# Edits to a minibinder against a VapC family toxin

The target is a type II toxin-antitoxin system VapC family toxin from Propionibacterium freudenreichii.

Target sequence: MSRDKLRVAADACCFLSIITGKDDAQTCVSLLDGAWDGSFQLVESPAILVEVLPRHPCDGGSGKRQTILAMLESKHIEYVDLTNMTARLAADLSTHYSHIHGMDAVHLATAIKGGADFFVTQNIHDFPMGERVQGVEIVTPETAVERLYGEPELPFD

Starting binder: MKKKKEFYERLLEKFIERFKKAKDPDEKARIAFKLLVLANILANFDGDDSFVIEADEAIKELQ

Backbone model:
């Protein structure tokens, strides 16, 4: 029973960090690099497209837009449909966790429905960091890298 | 510091060359998002987005 890759869901902030070069961008690149290497399966809500694409629509660089599209439309991302059942779960999560709302709840519900082992976020104030929610452990990008690779510092190689 | 910026400048040049040589679209996409991050890191040193423009031009010309 060694055929199961770890499944990792990341919220929009990880992609936005890569796009802006801010916050923990290098760690987020290292994480995404592992999805390309097949080290784990990246699982996402299509809502990521809504959150990320409008931030940089036509702001001067067609190469930047092409890069964002290639990242988000990659075959390495398994998109989990936002069904009525996922939406109900998101609403239930918002009821149970008073700081999880809207798209945050959608992303966590998607992680749960997608069978994610980890949900990766930089929003440490709103999510119950380190807790396991219906089988999904909520972690920072740095912790995710440590769990997946065993080493937290994986710069560009 | 200038040494740290120069390090990232050389990395950017290296990855631009790798992007130009790559044939597999999946590999090109992988290199492209690294170029985006490097360019933005360089822009953060002094607010100069010339490296962002350079990376954008390299990616655009090869697609």
């Amino acid at each position: 029973m060694s055929r199961d890759k770890l499944r990792v869901a990341a919220d929009a902030c990880c992609f936005l960090s890569i796009i802006t070069g801010k916050d923990d961008a290098q760690t987020c690149v290292s994480l995404l690099d592992g999805a390309w290497d097949g080290s784990f399966q990246l699982v996402e809500s299509p809502a990521i497209l809504v959150e990320v694409l409008p931030r940089h629509p036509c702001d001067g660089g067609s190469g930047k837009r092409q890069t964002i599209l290639a990242m988000l439309e990659s075959k390495h991302i398994e998109y989990v449909d936002l069904t009525n059942m996922t939406a109900r779960l998101a609403a239930d999560l918002s009821t149970h966790y008073s700081h999880i709302h809207g798209m945050d709840a959608v992303h966590l519900a998607t992680a749960i429905k997608g069978g994610a082992d980890f949900f990766v976020t930089q929003n440490i104030h709103d999510f119950p960091m380190g807790e396991r929610v219906q089988g999904v452990e909520i972690v920072t990008p740095e912790t995710a890298v440590e769990r997946l690779y065993g080493e937290p510092e994986l710069p560009f190689d | 510091m200038k040494k740290k910026k120069e390090f990232y400048e050389r990395l950017l040049e290296k990855f631009i060359e790798r992007f130009k040589k790559a044939k597999d679209p999946d590999e090109k996409a992988r290199i492209a998002f690294k170029l985006l991050v490097l360019a933005n890191i360089l822009a953060n040193f002094d607010g100069d987005d010339s490296f962002v423009i350079e990376a954008d031009e390299a990616i655009k010309e090869l697609q």

All structures and changes in binding described here are predictions, not measurements.

## Design 1: R30G

Binder R30, in helix 2, forms salt bridges with target D33 and D37 and rests against W36. Replacing it with glycine is computed to be unfavorable, and no reliable pose emerges. Losing the charge pairing and the contact with tryptophan probably removes an anchor.

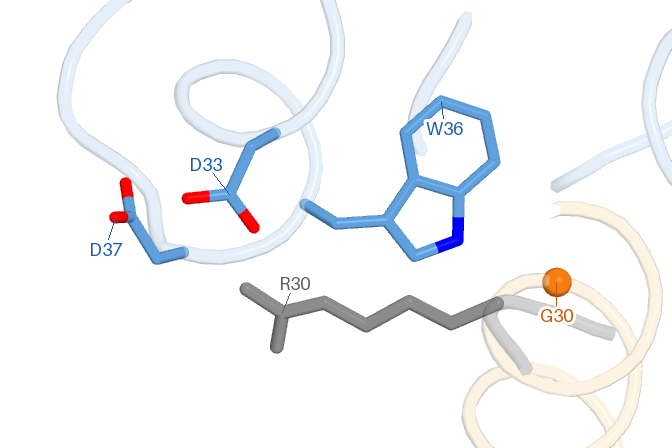
R30G near target D33, W36 and D37, with the old side chain gray, the new one orange and target residues blue. Dashes in these pictures mark polar contacts in a single prediction; the text goes by what most predictions agree on, which may be fewer bonds.

## Design 2: L36I

Binder L36, also in helix 2, nestles against target I19, K64 and T67. Isoleucine here is computed to be unfavorable relative to the start, leaving the pose uncertain. It is similarly hydrophobic but branches closer to the backbone, which may spoil the fit.

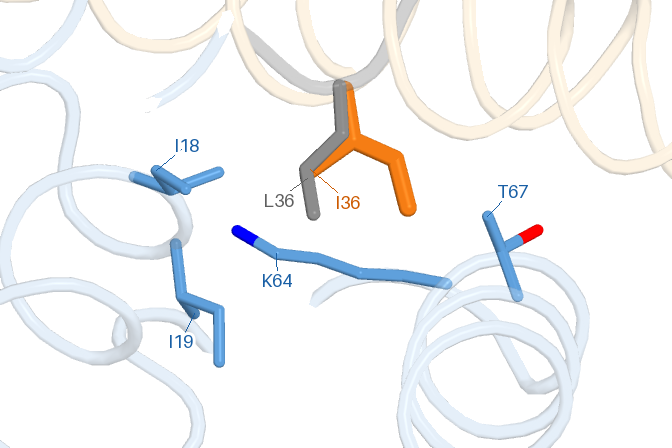
L36I beside target I18, I19, K64 and T67.

## Design 3: A32Y and F33K

In binder helix 2, A32 touches target T67, while F33 meets target V29, L32 and W36. The paired edits are computed to be unfavorable, with no dependable placement. Tyrosine may crowd its site, or lysine may bring charge into a nonpolar patch; the effects cannot be separated.

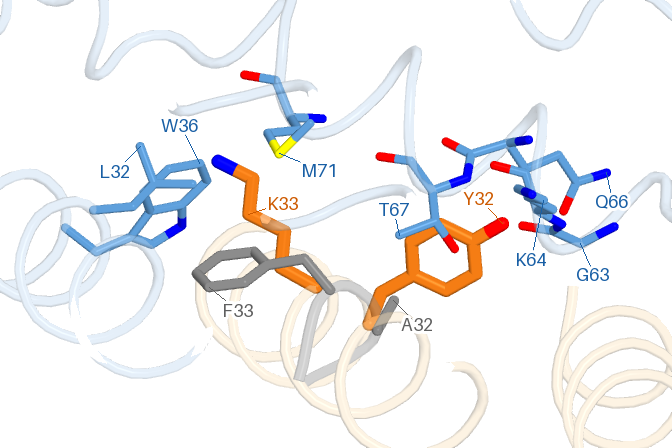
A32Y and F33K, laid onto the earlier pose, near target L32, W36, T67 and M71.

## Design 4: F7Y and I59L

Binder F7, in helix 1, has no lasting target contact, and I59, in helix 3, lies against target G63. Together the edits are computed to be favorable, and both enter the running best. Y7 still has no stable contact, and L59 stays on G63. Elsewhere, binder K14 gains a salt bridge to target D157, F15 touches that residue, and K34 hydrogen-bonds to the target F156 backbone. A better hold on the target's tail may explain the gain.

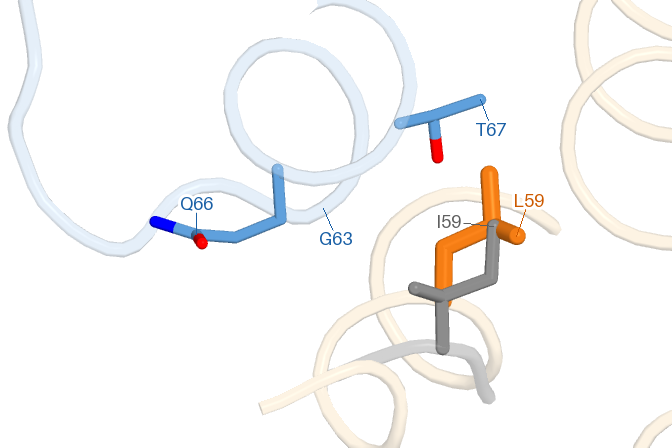
I59L beside target G63, Q66 and T67.

## Design 5: F15E and A29Y

Binder F15, in helix 1, contacts target F156 and D157; A29, in helix 2, only grazes target W36 and A70. Against the running best, this combination is computed to be unfavorable. Y29 reaches target T67 and A70, but E15 disengages and binder K14 loses its salt bridge. Glutamate may be repelled by the acidic tail, though the tyrosine could also contribute.

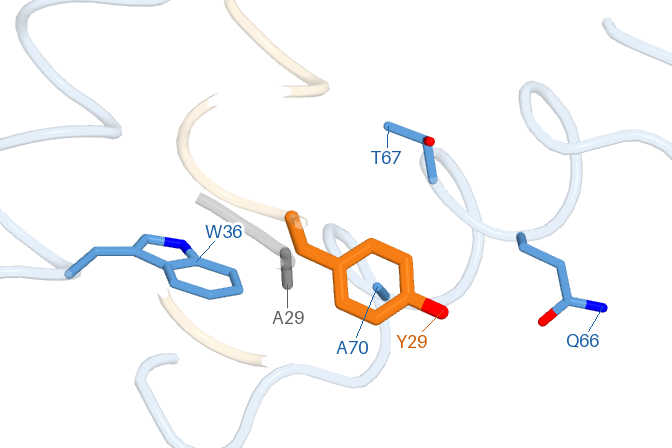
A29Y near target W36, T67 and A70.

## Design 6: R30A

Binder R30 bridges target D33 and D37 and leans on W36. An alanine in its place is computed to be strongly unfavorable, and no reliable pose is found. Since alanine suits helices well, the losses with both it and glycine probably reflect the missing arginine contacts.

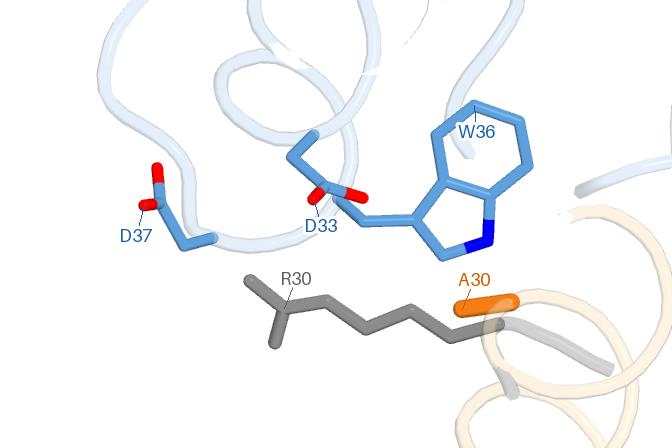
R30A near target D33, W36 and D37.

## Design 7: I41R

Binder I41, in helix 2, touches target G21 and F156 in the running best. The switch to arginine is computed to be favorable and is carried forward. R41 hydrogen-bonds to target Q26, and binder F33 gains contact with target T67, although binder N44 loses a bond to the target G21 backbone. A long polar side chain may suit this edge, near acidic target D23.

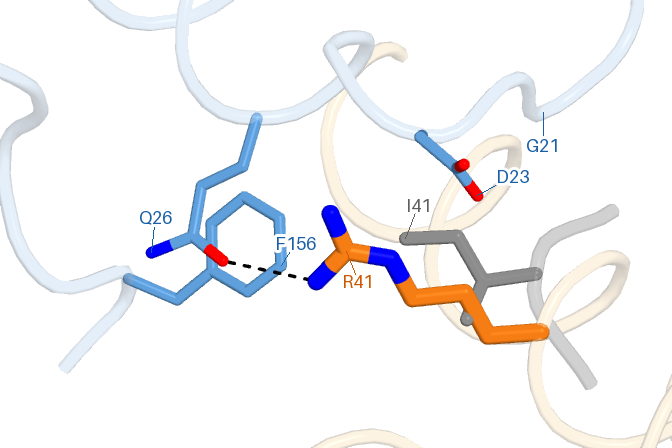
I41R among target G21, D23, Q26 and F156.

## Design 8: L36F and L59F

Binder L36 now rests on target K64, and L59 on target G63. Introducing both phenylalanines is computed to be strongly unfavorable. The pose becomes uncertain, perhaps because one or both rings are too bulky for these sites.

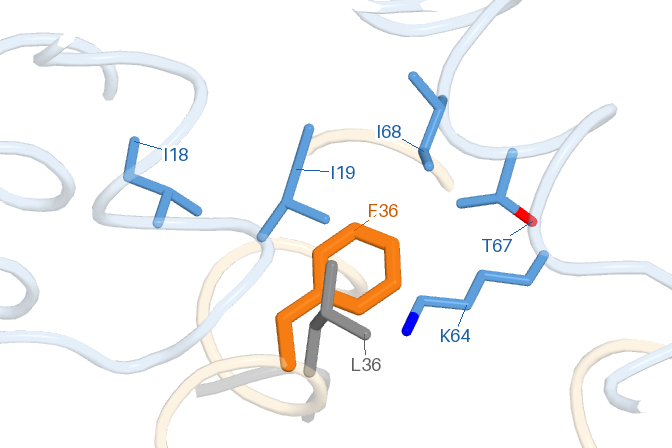
L36F near target I19, K64, T67 and I68.

## Design 9: N40S

Binder N40, in helix 2, hydrogen-bonds to the backbone of target I19 and touches G21. Serine is computed to be about neutral and is not retained. S40 keeps the bond and meets target T20, while binder R41 trades its bond with target Q26 for one with the K22 backbone. These exchanges may roughly cancel.

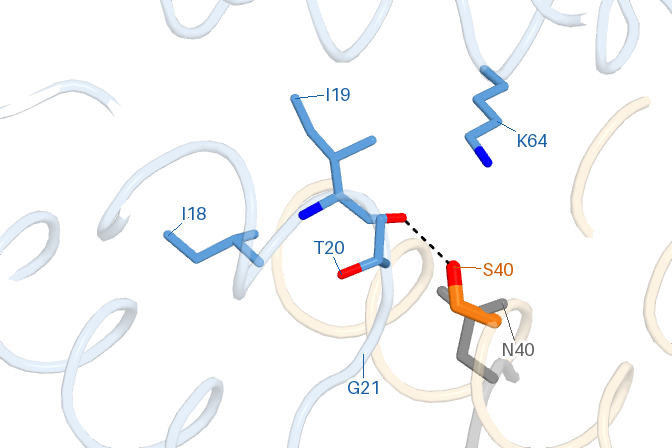
N40S beside target I19, T20 and G21.

## Design 10: Q63L

Binder Q63, the C-terminal residue, only brushes target Q66. Compared with the running best, leucine is computed to be unfavorable. Its contact with Q66 is just as marginal, so the contacts do not explain the result.

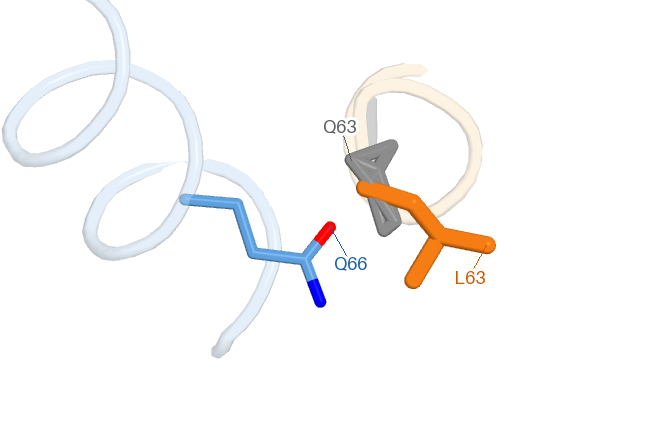
Q63L near target Q66.

## Design 11: N40A

Binder N40 touches target G21 and bonds to the I19 backbone. Shortening it to alanine is computed to be favorable, giving a new running best. A40 gives up the bond and sits against target T20, while binder R41 gains hydrogen bonds to the backbones of target G21 and K22. Serine is also small but brought no gain, so alanine's nonpolar character or helix preference may matter.

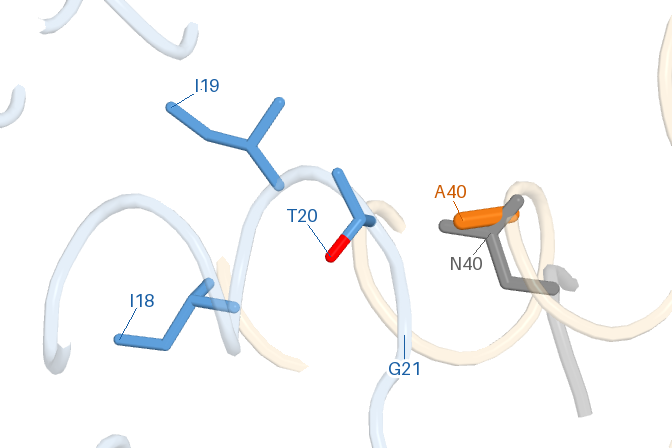
N40A beside target I19, T20 and G21.

## Design 12: L62W

Binder L62, in the loop after helix 3, contacts target T67 and A70. Tryptophan at this position is computed to be strongly unfavorable. It touches the same residues, but binder D56 loses contact with target G63. The large ring may push helix 3 away from the surface.

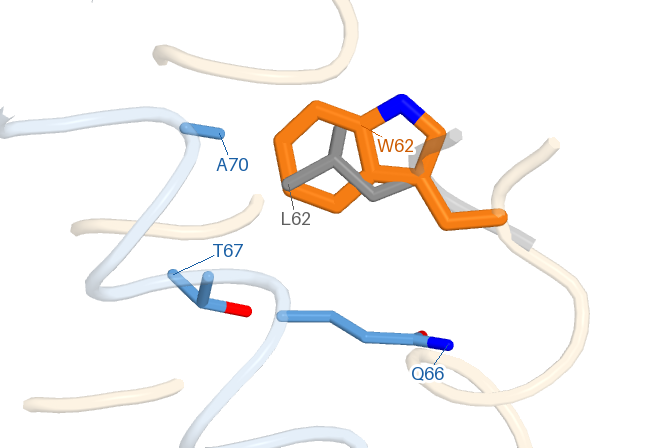
L62W near target Q66, T67 and A70.

## Design 13: P25Y and V37T

In binder helix 2, P25 has no persistent target contact, whereas V37 lies among target I18, A25 and F156. The pair is computed to be favorable, and both edits join the running best. Y25 merely skims target A70. T37 touches target V29 and F156 and hydrogen-bonds to the I18 backbone, while binder D26 gains bonds to target W36. Threonine plausibly helps by adding a hydroxyl to a valine-like shape, but neither edit is tested alone.

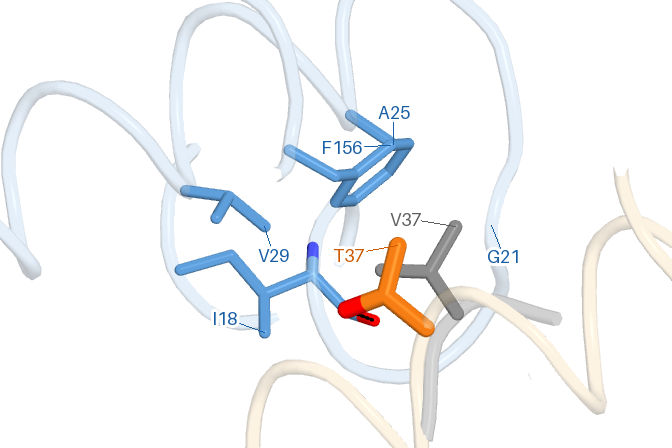
V37T among target I18, A25, V29 and F156.

## Design 14: K34Y

Binder K34, in helix 2, touches target V29 and forms a salt bridge with D33. The edit to tyrosine is computed to be unfavorable. Y34 reaches target P155 and F156 and hydrogen-bonds to D33, but the salt bridge disappears, as do the links from binder K14 to target D157 and binder D26 to target W36. The added surface apparently cannot repay those polar losses.

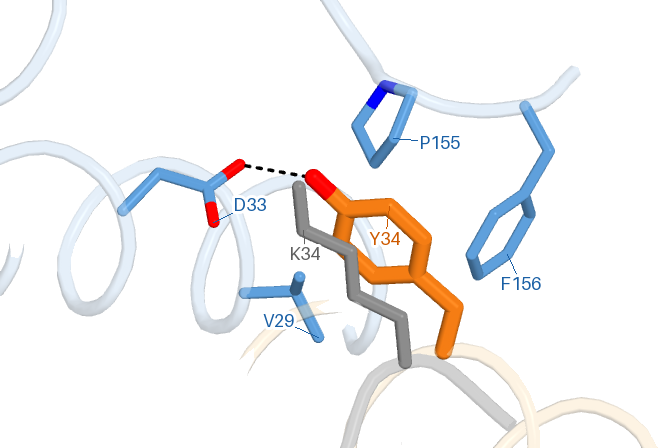
K34Y near target V29, D33, P155 and F156.

## Design 15: L11N and L36Q

Binder L11, in helix 1, rests on target F156, and L36 meets target I19, K64 and T67. The two edits are computed to make little difference and are not kept. N11 nearly loses F156, while Q36 touches target I19 and hydrogen-bonds to its backbone. Binder R41 also pairs with target D23. Polar gains may offset the reduced packing.

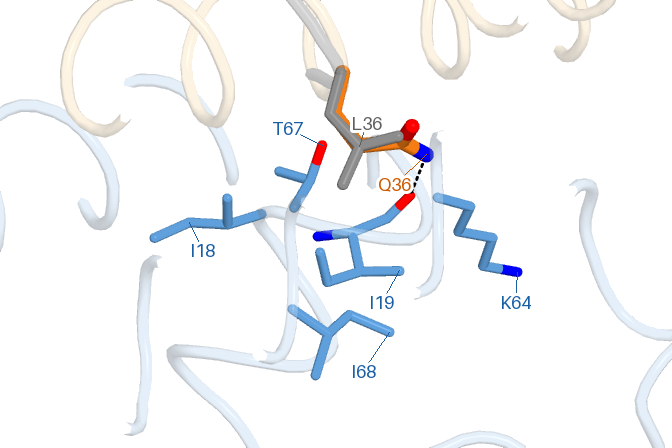
L36Q beside target I19, K64 and T67.

## Design 16: F33L and K60T

Binder F33 contacts target L32, W36 and M71, while K60, in helix 3, grazes target S62, G63 and Q66. Changing both is computed to be unfavorable. L33 touches target I18, L32 and M71 but no longer W36, and T60 remains peripheral. The lost aromatic contact is a likely cause, although K60T may share responsibility.

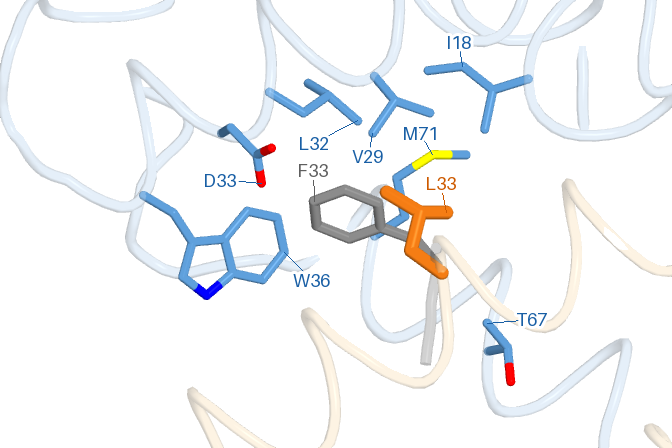
F33L among target I18, L32, W36 and M71.

## Design 17: A32L and L36T

Binder A32 and L36 both touch target T67, with L36 also meeting target I19 and K64. These edits are computed to be strongly unfavorable and yield no trustworthy pose. Leucine may overfill position 32, or threonine, branched near the backbone like isoleucine, may fit position 36 poorly.

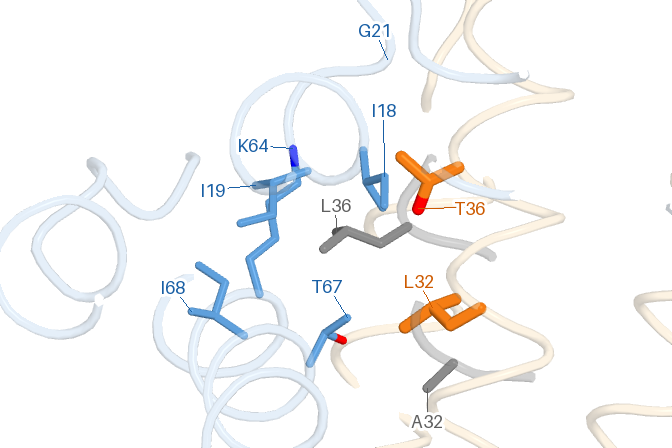
A32L and L36T near target I19, K64 and T67.

## The resulting binder

Design 13 is the overall best, carrying F7Y, P25Y, V37T, N40A, I41R and I59L. It is computed to be far more favorable than the start, and its interface is predicted with confidence.

Final binder: MKKKKEYYERLLEKFIERFKKAKDYDEKARIAFKLLTLAARLANFDGDDSFVIEADEALKELQ

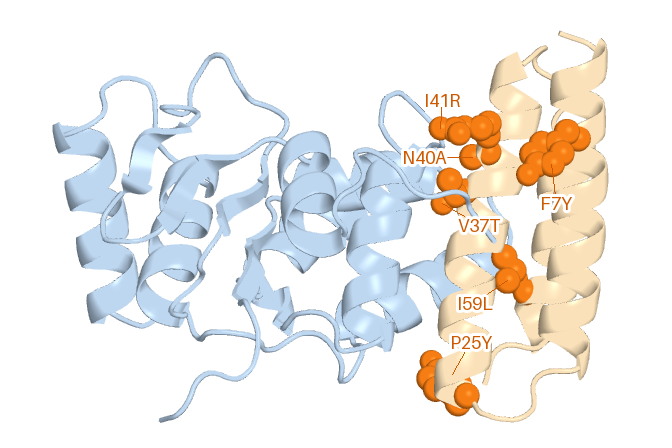
The final complex, with the target pale blue, the binder pale orange and side chains that differ from the start as orange spheres.

## What the target wants

The predictions favor an interface built around binder helix 2. R30 and K34 supply positive charge for target D33, with R30 also reaching target D37 and W36. Binder D26 hydrogen-bonds to target W36 and H76, and the ring of binder F33 lies against target L32, W36 and M71.

Binder position 36 favors leucine, with glutamine tolerated in one paired design. Alanine is preferred at 40, and threonine at 37 offers a bond to the target backbone. Arginine is favored over isoleucine at 41, although it has no steady contact in the final model. On the flanks, binder Y8, L11, F15 and L38 surround target F156, binder K14 pairs with target D157, and binder D56 and L59 meet target G63.

The predictions argue against removing the binder's charge at 30 or 34, or placing isoleucine at 36 or tryptophan at 62. Evidence from paired edits also cautions against enlarging binder A32, replacing the rings of F15 or F33, and putting phenylalanine or threonine at 36.